# Nanobody mutations against CutA

The target is the divalent-cation tolerance protein CutA.

Target sequence: MLSSYVVILTTTPSRDVSLKIARELVERKLVACVNIIPGVYSVYTWKGKVEEAQEELLIMKTKRELIKEVIKLVKELHPYEVPEIISLNISEGYEEYLKWIDEVVTIRR

Starting nanobody, numbered sequentially along the chain: EVQLVESGGGLVKPGGSLRLSCAASGFTMSKYHMFWFRQAPGKEREFVSAIYRGGITNYADSVKGRFTISRDNAKNSLYLQMNSLRAEDTAVYYCVTWLPGFRSVDEYWGQGTLVTVSS

Modelled complex:
């Protein structure tokens, strides 16, 4: 079951990148809130080799209608060649918090 | 080979203007983020300005309204227009790029150009 509310995840190499992305998204009313979580250690395969990176995780809360605009802006600001930008559906939540998301984001801008 | 060569530094009086240039080779500047950083004597390197590959710009609070970052893709060159210069703007200015990996960036720095703001 898909709701109208989503979280979007991305990882970044530094706090400066995290803050730039978060502030731009909130200021443009594309997301209601961004959590920035330091201390992420990433392990992945790239071109046949296991690699590691230290990163930060951004958790963005917004509406489904804004996913493509969020991805576009994050891609423009992100330094990685192929940044992780994925969305997860919010199946349910505290209704007053979800209503607040409706109030603070702007669709069709 | 990636190379960044800054120019345009010099001595200028407070309130004056200066335009810094950075010629890039070994990569296409428009595809990547470009930055200006500076380092004053006895201080750590600090961020000055960025122009992201999508064209969005960013500035340190200390230079907002006085400095303008731009680039000329045809000349593969980055610029920093510095107006209303102050003594605290005295520093070596560096042109910087991040060339991306999958979940990493490689930083490349120019040799720097000295800006001295003095009476």
């Amino acid at each position: 079951m898909l709701s109208s509310y989503v979280v979007i995840l991305t990882t970044t190499p530094s706090r400066d990148v995290s803050l730039k992305i978060a502030r731009e998204l909130v200021e443009r009313k594309l997301v209601a809130c961004v959590n920035i979580i330091p201390g992420v250690y990433s392990v992945y395969t790239w071109k046949g080799k296991v690699e590691e990176a230290q990163e930060e995780l951004l958790i963005m809360k917004t509406k489904r209608e804004l996913i493509k605009e969020v991805i576009k802006l994050v891609k423009e600001l992100h330094p990685y060649e192929v940044p992780e930008i994925i969305s997860l559906n919010i199946s349910e939540g505290y209704e007053e918090y979800l209503k607040w998301i409706d109030e603070v984001v702007t669709i069709r801008r | 080979e990636v190379q960044l060569v800054e120019s345009g530094g010099g001595l200028v009086k407070p309130g004056g203007s200066l335009r810094l240039s950075c010629a890039a080779s070994g990569f296409t500047m428009s595809k990547y983020h470009m930055f200006w950083f500076r380092q004053a004597p006895g201080k750590e390197r600090e961020f000055v300005s960025a122009i992201y590959r999508g064209g969005i710009t960013n500035y340190a609070d200390s230079v907002k309204g006085r400095f303008t970052i731009s680039r000329d893709n045809a000349k593969n060159s980055l610029y920093l227009q510095m107006n209303s210069l102050r003594a605290e703007d005295t520093a070596v200015y560096y042109c910087v790029t991040w060339l991306p990996g999958f979940r990493s960036v490689d930083e490349y720095w120019g040799q720097g150009t000295l800006v001295t703001v003095s009476s």

All structures and outcomes here are computed rather than measured, so real binding may differ.

## Step 1: arginine 53 to lysine

Mutating arginine 53 to lysine in the nanobody's CDR2 is predicted to be helpful. Arg53 hydrogen-bonds to the target backbone at Lys75, His78 and Tyr80, and lysine keeps the bonds to His78 and Tyr80. In CDR3, Val105 gains packing against target Tyr80, while Gly101 loses its backbone bond to target Glu81 and Phe102 loses contact with target Val82. These exchanges do not readily explain the gain. Lys53 enters the working design.

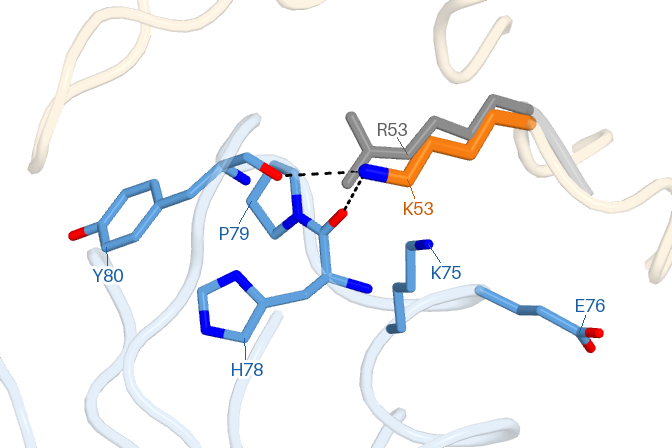
Arginine 53 (gray) to lysine (orange), with target Lys75, Glu76, His78, Pro79 and Tyr80 in blue. Throughout, dashed lines are the polar contacts of just the one model drawn; the text counts only contacts that most of the models share.

## Step 2: lysine 53 to histidine

Changing lysine 53 to histidine is predicted to be very harmful. The nanobody, previously bonded through Lys53 to the backbone of target His78 and Tyr80, can no longer be placed reliably. Histidine is shorter and mostly neutral, so it probably cannot serve backbone carbonyls as a long, positive side chain does. Lys53 stays.

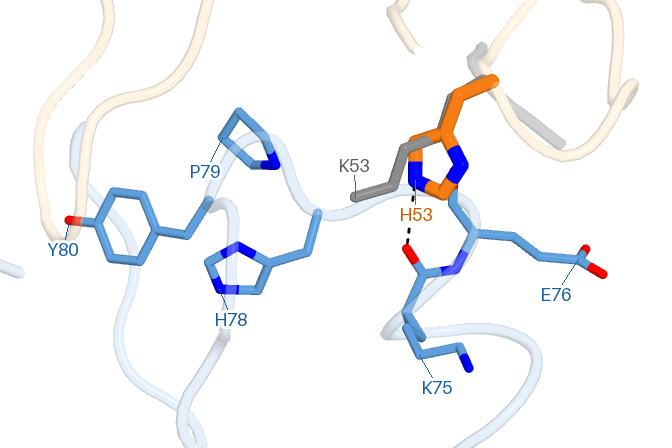
Lysine 53 to histidine, with target Lys75, His78 and Tyr80.

## Step 3: isoleucine 56 to leucine

In CDR2, isoleucine 56 to leucine is predicted to be harmful. Ile56 rests against Glu76 and Leu77 on a target helix, whereas leucine only grazes these residues and target Arg28 and Leu73. The side chains are alike in size and hydrophobicity, which suggests that the position of the branch matters to the fit. The working design keeps Ile56.

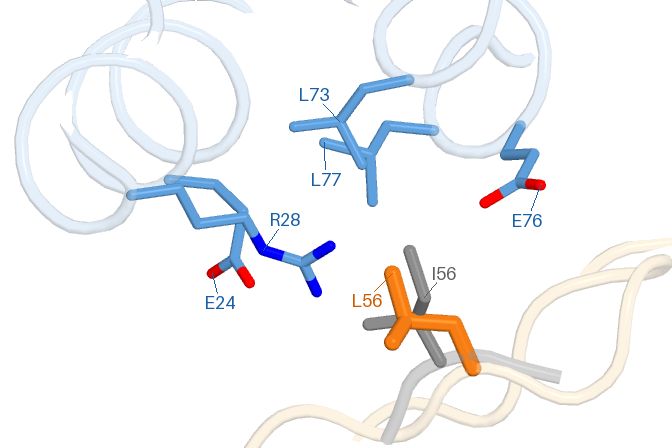
Isoleucine 56 to leucine, with target Arg28, Leu73, Glu76 and Leu77.

## Step 4: arginine 103 to tryptophan

A very harmful effect is predicted for arginine 103 to tryptophan, in CDR3. On the target, Arg103 forms salt bridges with Glu55 and Glu84, hydrogen-bonds to Thr11, and lies against Tyr44, Glu55 and Tyr80, with its backbone also bonding to Tyr80. No dependable complex emerges with tryptophan, plausibly because a bulky neutral ring cannot pair with the acidic residues. Arg103 is retained.

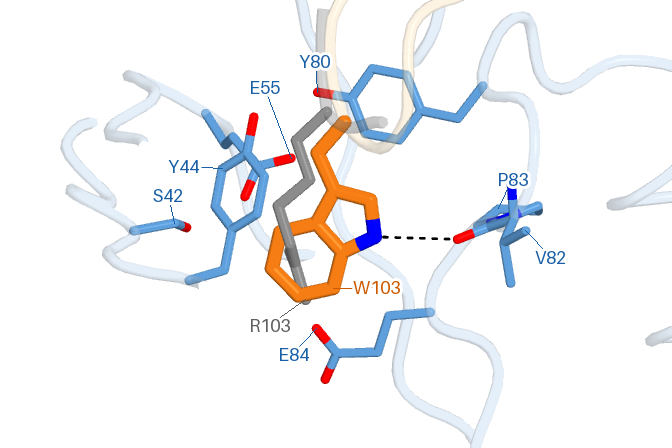
Arginine 103 to tryptophan, with target Tyr44, Glu55, Tyr80 and Glu84.

## Step 5: glycine 54 to arginine

Glycine 54 to arginine is predicted to be severely harmful and is not adopted. This CDR2 glycine only brushes target Glu76, yet with arginine the nanobody's position becomes uncertain. The loop may need a backbone shape that glycine allows, or it may lack room for a long side chain.

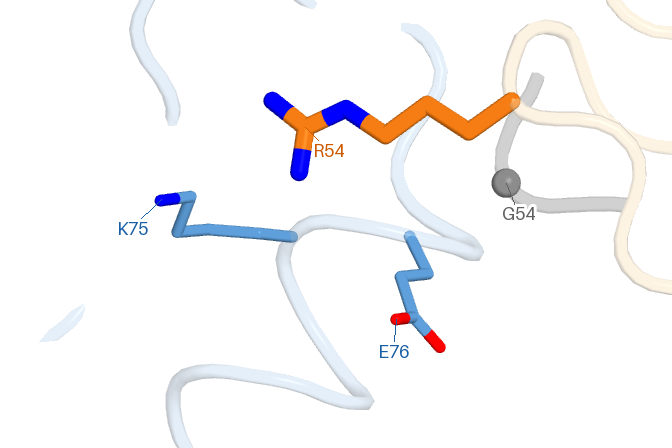
Glycine 54 to arginine, with target Lys75 and Glu76.

## Step 6: tryptophan 98 to phenylalanine

The CDR3 mutation of tryptophan 98 to phenylalanine is predicted to be very harmful. Trp98 covers target Val17 and Pro79, and the mutant has no convincing placement. Phenylalanine is still aromatic, but its smaller ring may fail to span this hydrophobic patch. Trp98 remains.

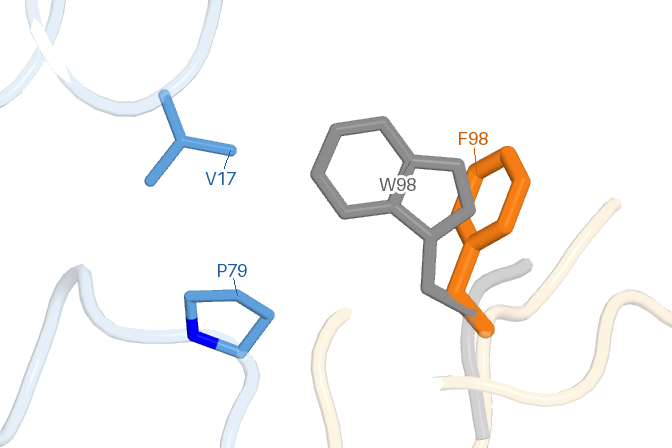
Tryptophan 98 to phenylalanine, with target Val17 and Pro79.

## Step 7: arginine 103 to threonine

For arginine 103 to threonine, the predicted effect is strongly harmful, so arginine stays. The modelled complex is too uncertain to assign new contacts. Short and neutral, threonine presumably offers neither the reach nor the charge that arginine brings to target Glu55 and Glu84.

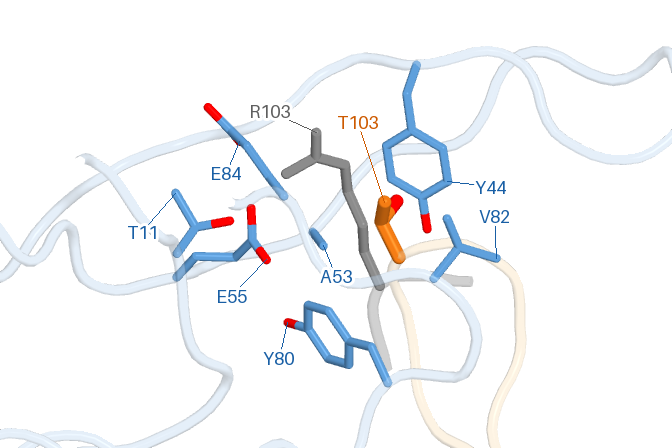
Arginine 103 to threonine, with target Thr11, Tyr44, Glu55 and Glu84.

## Step 8: serine 104 to isoleucine

Mutating serine 104 to isoleucine in CDR3 is predicted to be very harmful. Ser104 has only a glancing contact with target Tyr80, which does not explain why the mutant lacks a reliable binding mode. A branched hydrophobic side chain might distort the loop beside the nanobody's Arg103. Ser104 is kept.

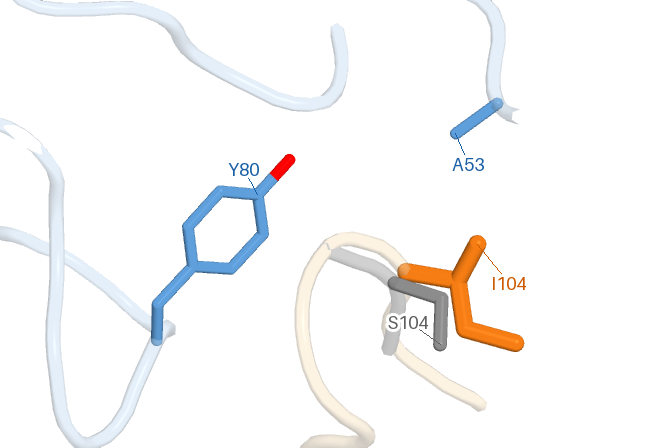
Serine 104 to isoleucine, with target Ala53 and Tyr80.

## Step 9: glycine 54 to glutamate

Glycine 54 to glutamate is predicted to be highly harmful and is dropped. Glycine sits lightly against target Glu76, while the mutant cannot be positioned with confidence. Charge repulsion is possible, but arginine also fares badly here, so crowding or lost backbone freedom is the likelier shared cause.

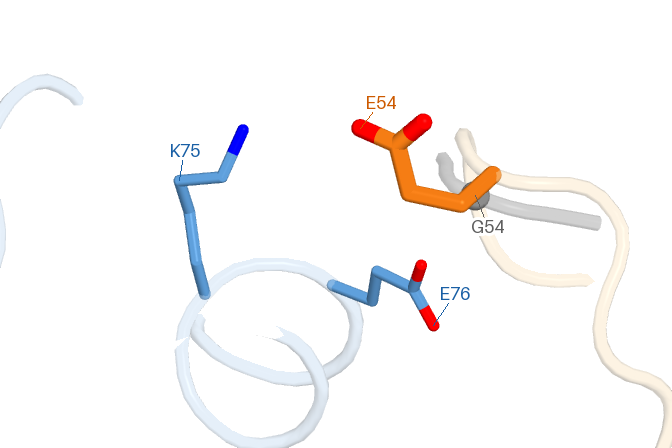
Glycine 54 to glutamate, with target Lys75 and Glu76.

## Step 10: isoleucine 56 to histidine

The predicted effect of isoleucine 56 to histidine is very harmful. Packing against target Glu76 and Leu77 gives way to an ill-defined complex. Taken with the leucine result, this suggests a site sensitive to shape, which a flat, polar ring suits even less. Ile56 stays.

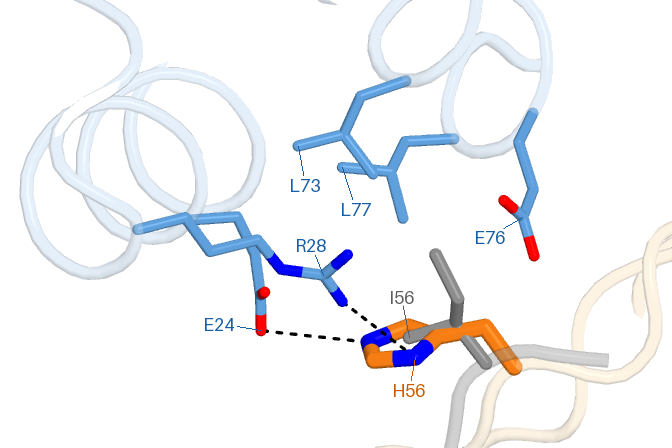
Isoleucine 56 to histidine, with target Arg28, Leu73, Glu76 and Leu77.

## Step 11: arginine 103 to asparagine

Changing arginine 103 to asparagine is predicted to be severely harmful, and no trustworthy arrangement of the chains results. Asparagine can form hydrogen bonds, but it cannot replace the salt bridges to target Glu55 and Glu84. Polarity alone appears insufficient, and the working design keeps Arg103.

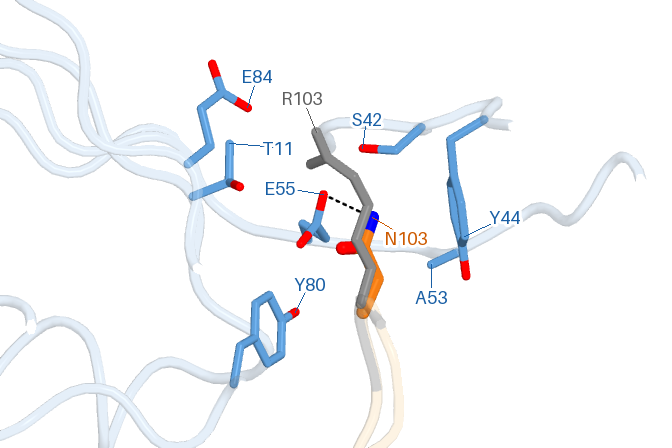
Arginine 103 to asparagine, with target Thr11, Glu55, Tyr80 and Glu84.

## Step 12: valine 105 to methionine

In CDR3, valine 105 to methionine is predicted to be very harmful. Val105 nestles against Pro79 and Tyr80 in a target loop, whereas methionine leaves the nanobody without a clear placement. The longer, more flexible chain may not fit where compact valine does. Val105 is retained.

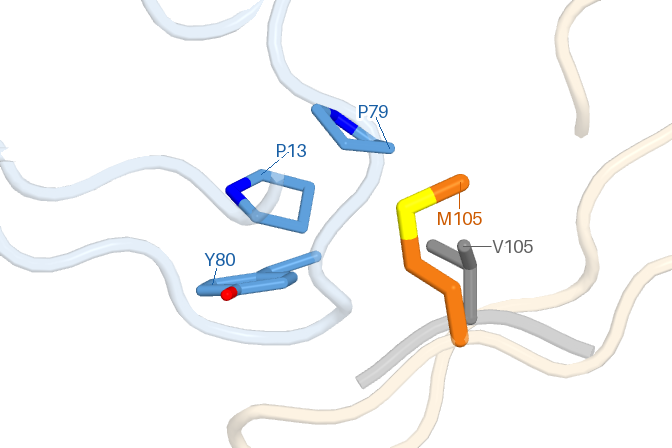
Valine 105 to methionine, with target Pro13, Pro79 and Tyr80.

## Step 13: phenylalanine 102 to glycine

The CDR3 mutation of phenylalanine 102 to glycine is predicted to be helpful. Phe102 lies against target Tyr44 and Trp46, while glycine merely skims these and target Glu51 and Tyr80. However, the nanobody's neighboring Arg103 gains a backbone hydrogen bond to target Tyr44. Removing the ring may let the loop settle against that strand, outweighing the lost aromatic packing. Gly102 joins Lys53 in the working design.

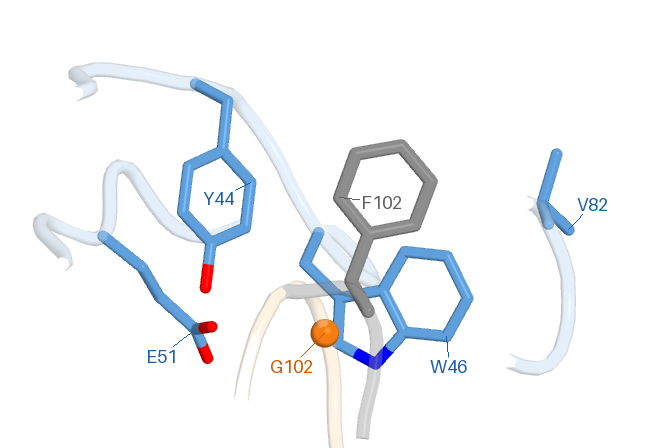
Phenylalanine 102 to glycine, with target Tyr44, Trp46, Glu51 and Val82.

## Step 14: arginine 103 to lysine

Arginine 103 to lysine is predicted to be harmful, though less so than the neutral replacements. Lysine preserves the packing, the hydrogen bonds and the salt bridges to target Glu55 and Glu84, and it adds contact with target Ser42. Its length and charge probably sustain the binding mode, but the contacts do not explain the decline. Arg103 stays.

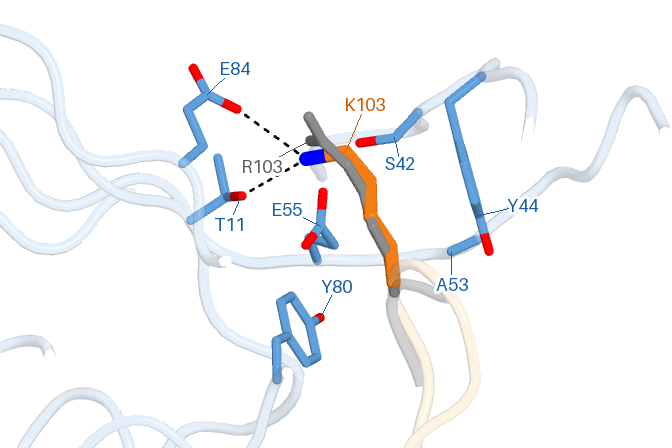
Arginine 103 to lysine, with target Thr11, Ser42, Glu55 and Glu84.

## Step 15: glycine 101 to tyrosine

A helpful effect is predicted for glycine 101 to tyrosine, in CDR3. Gly101 scarcely reaches target Trp46, whereas tyrosine packs against Trp46 and target Glu51 and hydrogen-bonds to the latter. A ring bearing a hydroxyl seems well suited to this mixed aromatic and acidic surface. Tyr101 is carried forward with Lys53 and Gly102.

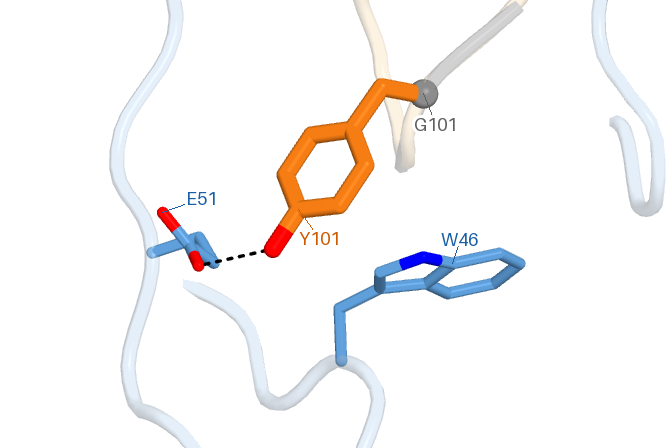
Glycine 101 to tyrosine, with target Trp46 and Glu51.

## Step 16: tyrosine 101 to asparagine

Mutating tyrosine 101 to asparagine is predicted to be harmful. The packing against target Trp46 and Glu51 and the hydrogen bond to Glu51 are lost, leaving faint contact with target Tyr44 and Trp46. This supports the idea that the position benefits from the ring's reach and surface, which a small polar group lacks. Tyr101 remains.

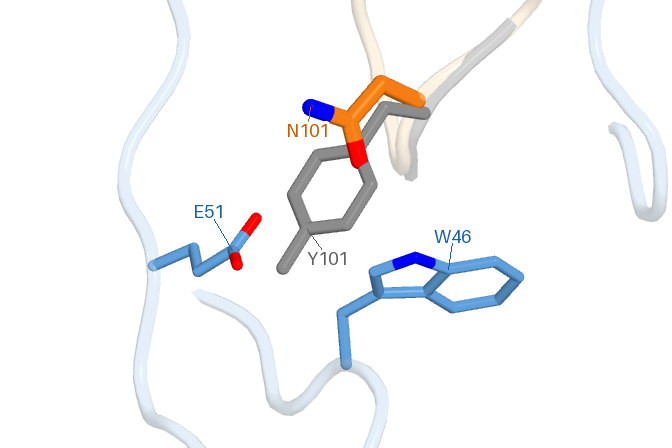
Tyrosine 101 to asparagine, with target Trp46 and Glu51.

## Step 17: arginine 103 to lysine, alongside Tyr101

With Tyr101 now in the nanobody, arginine 103 to lysine is predicted to be harmless, leaving the design about level. Lysine reproduces arginine's contacts, including the hydrogen bond to target Thr11 and the salt bridges to target Glu55 and Glu84. Tyr101 is the only sequence difference from step 14, so its added contacts may make the loop more tolerant. With no gain, the working design keeps Arg103.

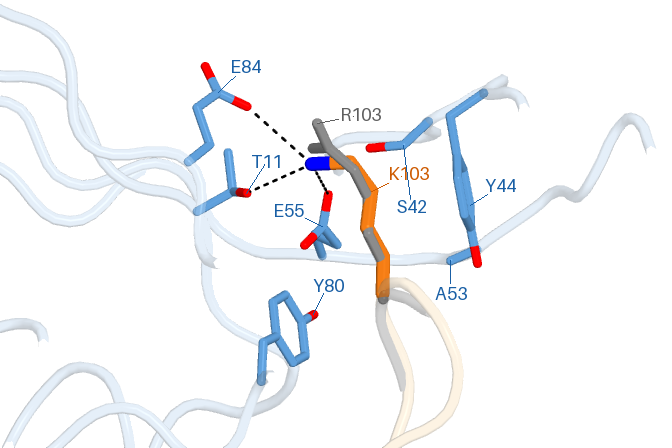
Arginine 103 to lysine, with target Thr11, Tyr44, Glu55, Tyr80 and Glu84.

## Step 18: tyrosine 52 to leucine

In CDR2, tyrosine 52 to leucine is predicted to be harmful. Tyr52 lies against target Lys20 and Leu77, but leucine reaches only Leu77, and the nanobody's His33 also loses its packing against that residue. The broad ring probably spans the site and helps position His33. Tyr52 is kept.

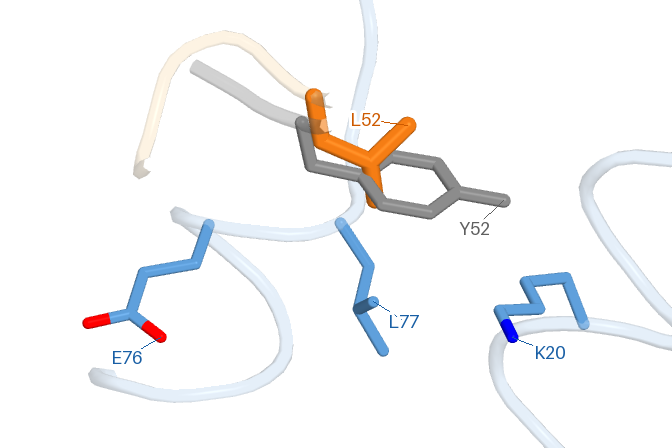
Tyrosine 52 to leucine, with target Lys20, Glu76 and Leu77.

## The design with Lys53, Tyr101 and Gly102

The best design combines arginine 53 to lysine, glycine 101 to tyrosine and phenylalanine 102 to glycine. Together they are predicted to be very helpful relative to the starting nanobody, although confidence in the modelled interface is only moderate.

Final sequence: EVQLVESGGGLVKPGGSLRLSCAASGFTMSKYHMFWFRQAPGKEREFVSAIYKGGITNYADSVKGRFTISRDNAKNSLYLQMNSLRAEDTAVYYCVTWLPYGRSVDEYWGQGTLVTVSS

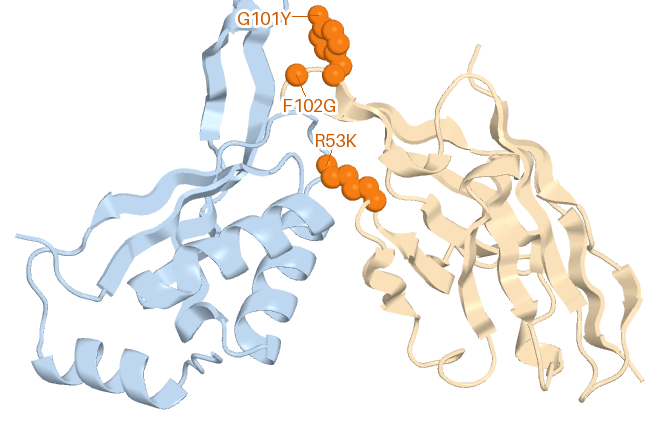
The final complex, with CutA in pale blue, the nanobody in pale orange and the side chains that differ from the start as orange spheres.

## What CutA wants from a binder

The predictions favor long, positive side chains at nanobody positions 103 and 53. Arginine at 103 pairs with target Glu55 and Glu84, and lysine matches it only in the design containing Tyr101. At 53, lysine is preferred for reaching the target backbone at His78 and Tyr80.

Around these, the favored packing comes from large aromatics and compact, branched side chains. Trp98 covers target Val17 and Pro79, Tyr52 spans target Lys20 and Leu77, and Tyr101 meets target Trp46 and Glu51. Ile56 fits against target Glu76 and Leu77, and Val105 against target Pro79 and Tyr80. The nanobody's His33, Asn58 and Pro100 also make contact, but their preferences are untested.

Small residues are favored at nanobody positions 54, 102 and 104, where light contact should not be read as spare room. The predictions argue against long charged residues at 54, isoleucine at 104, neutral residues at 103 and histidine at 53 or 56. They also discourage smaller side chains at 52, 98 and 101, and even hydrophobic substitutes such as leucine at 56 or methionine at 105.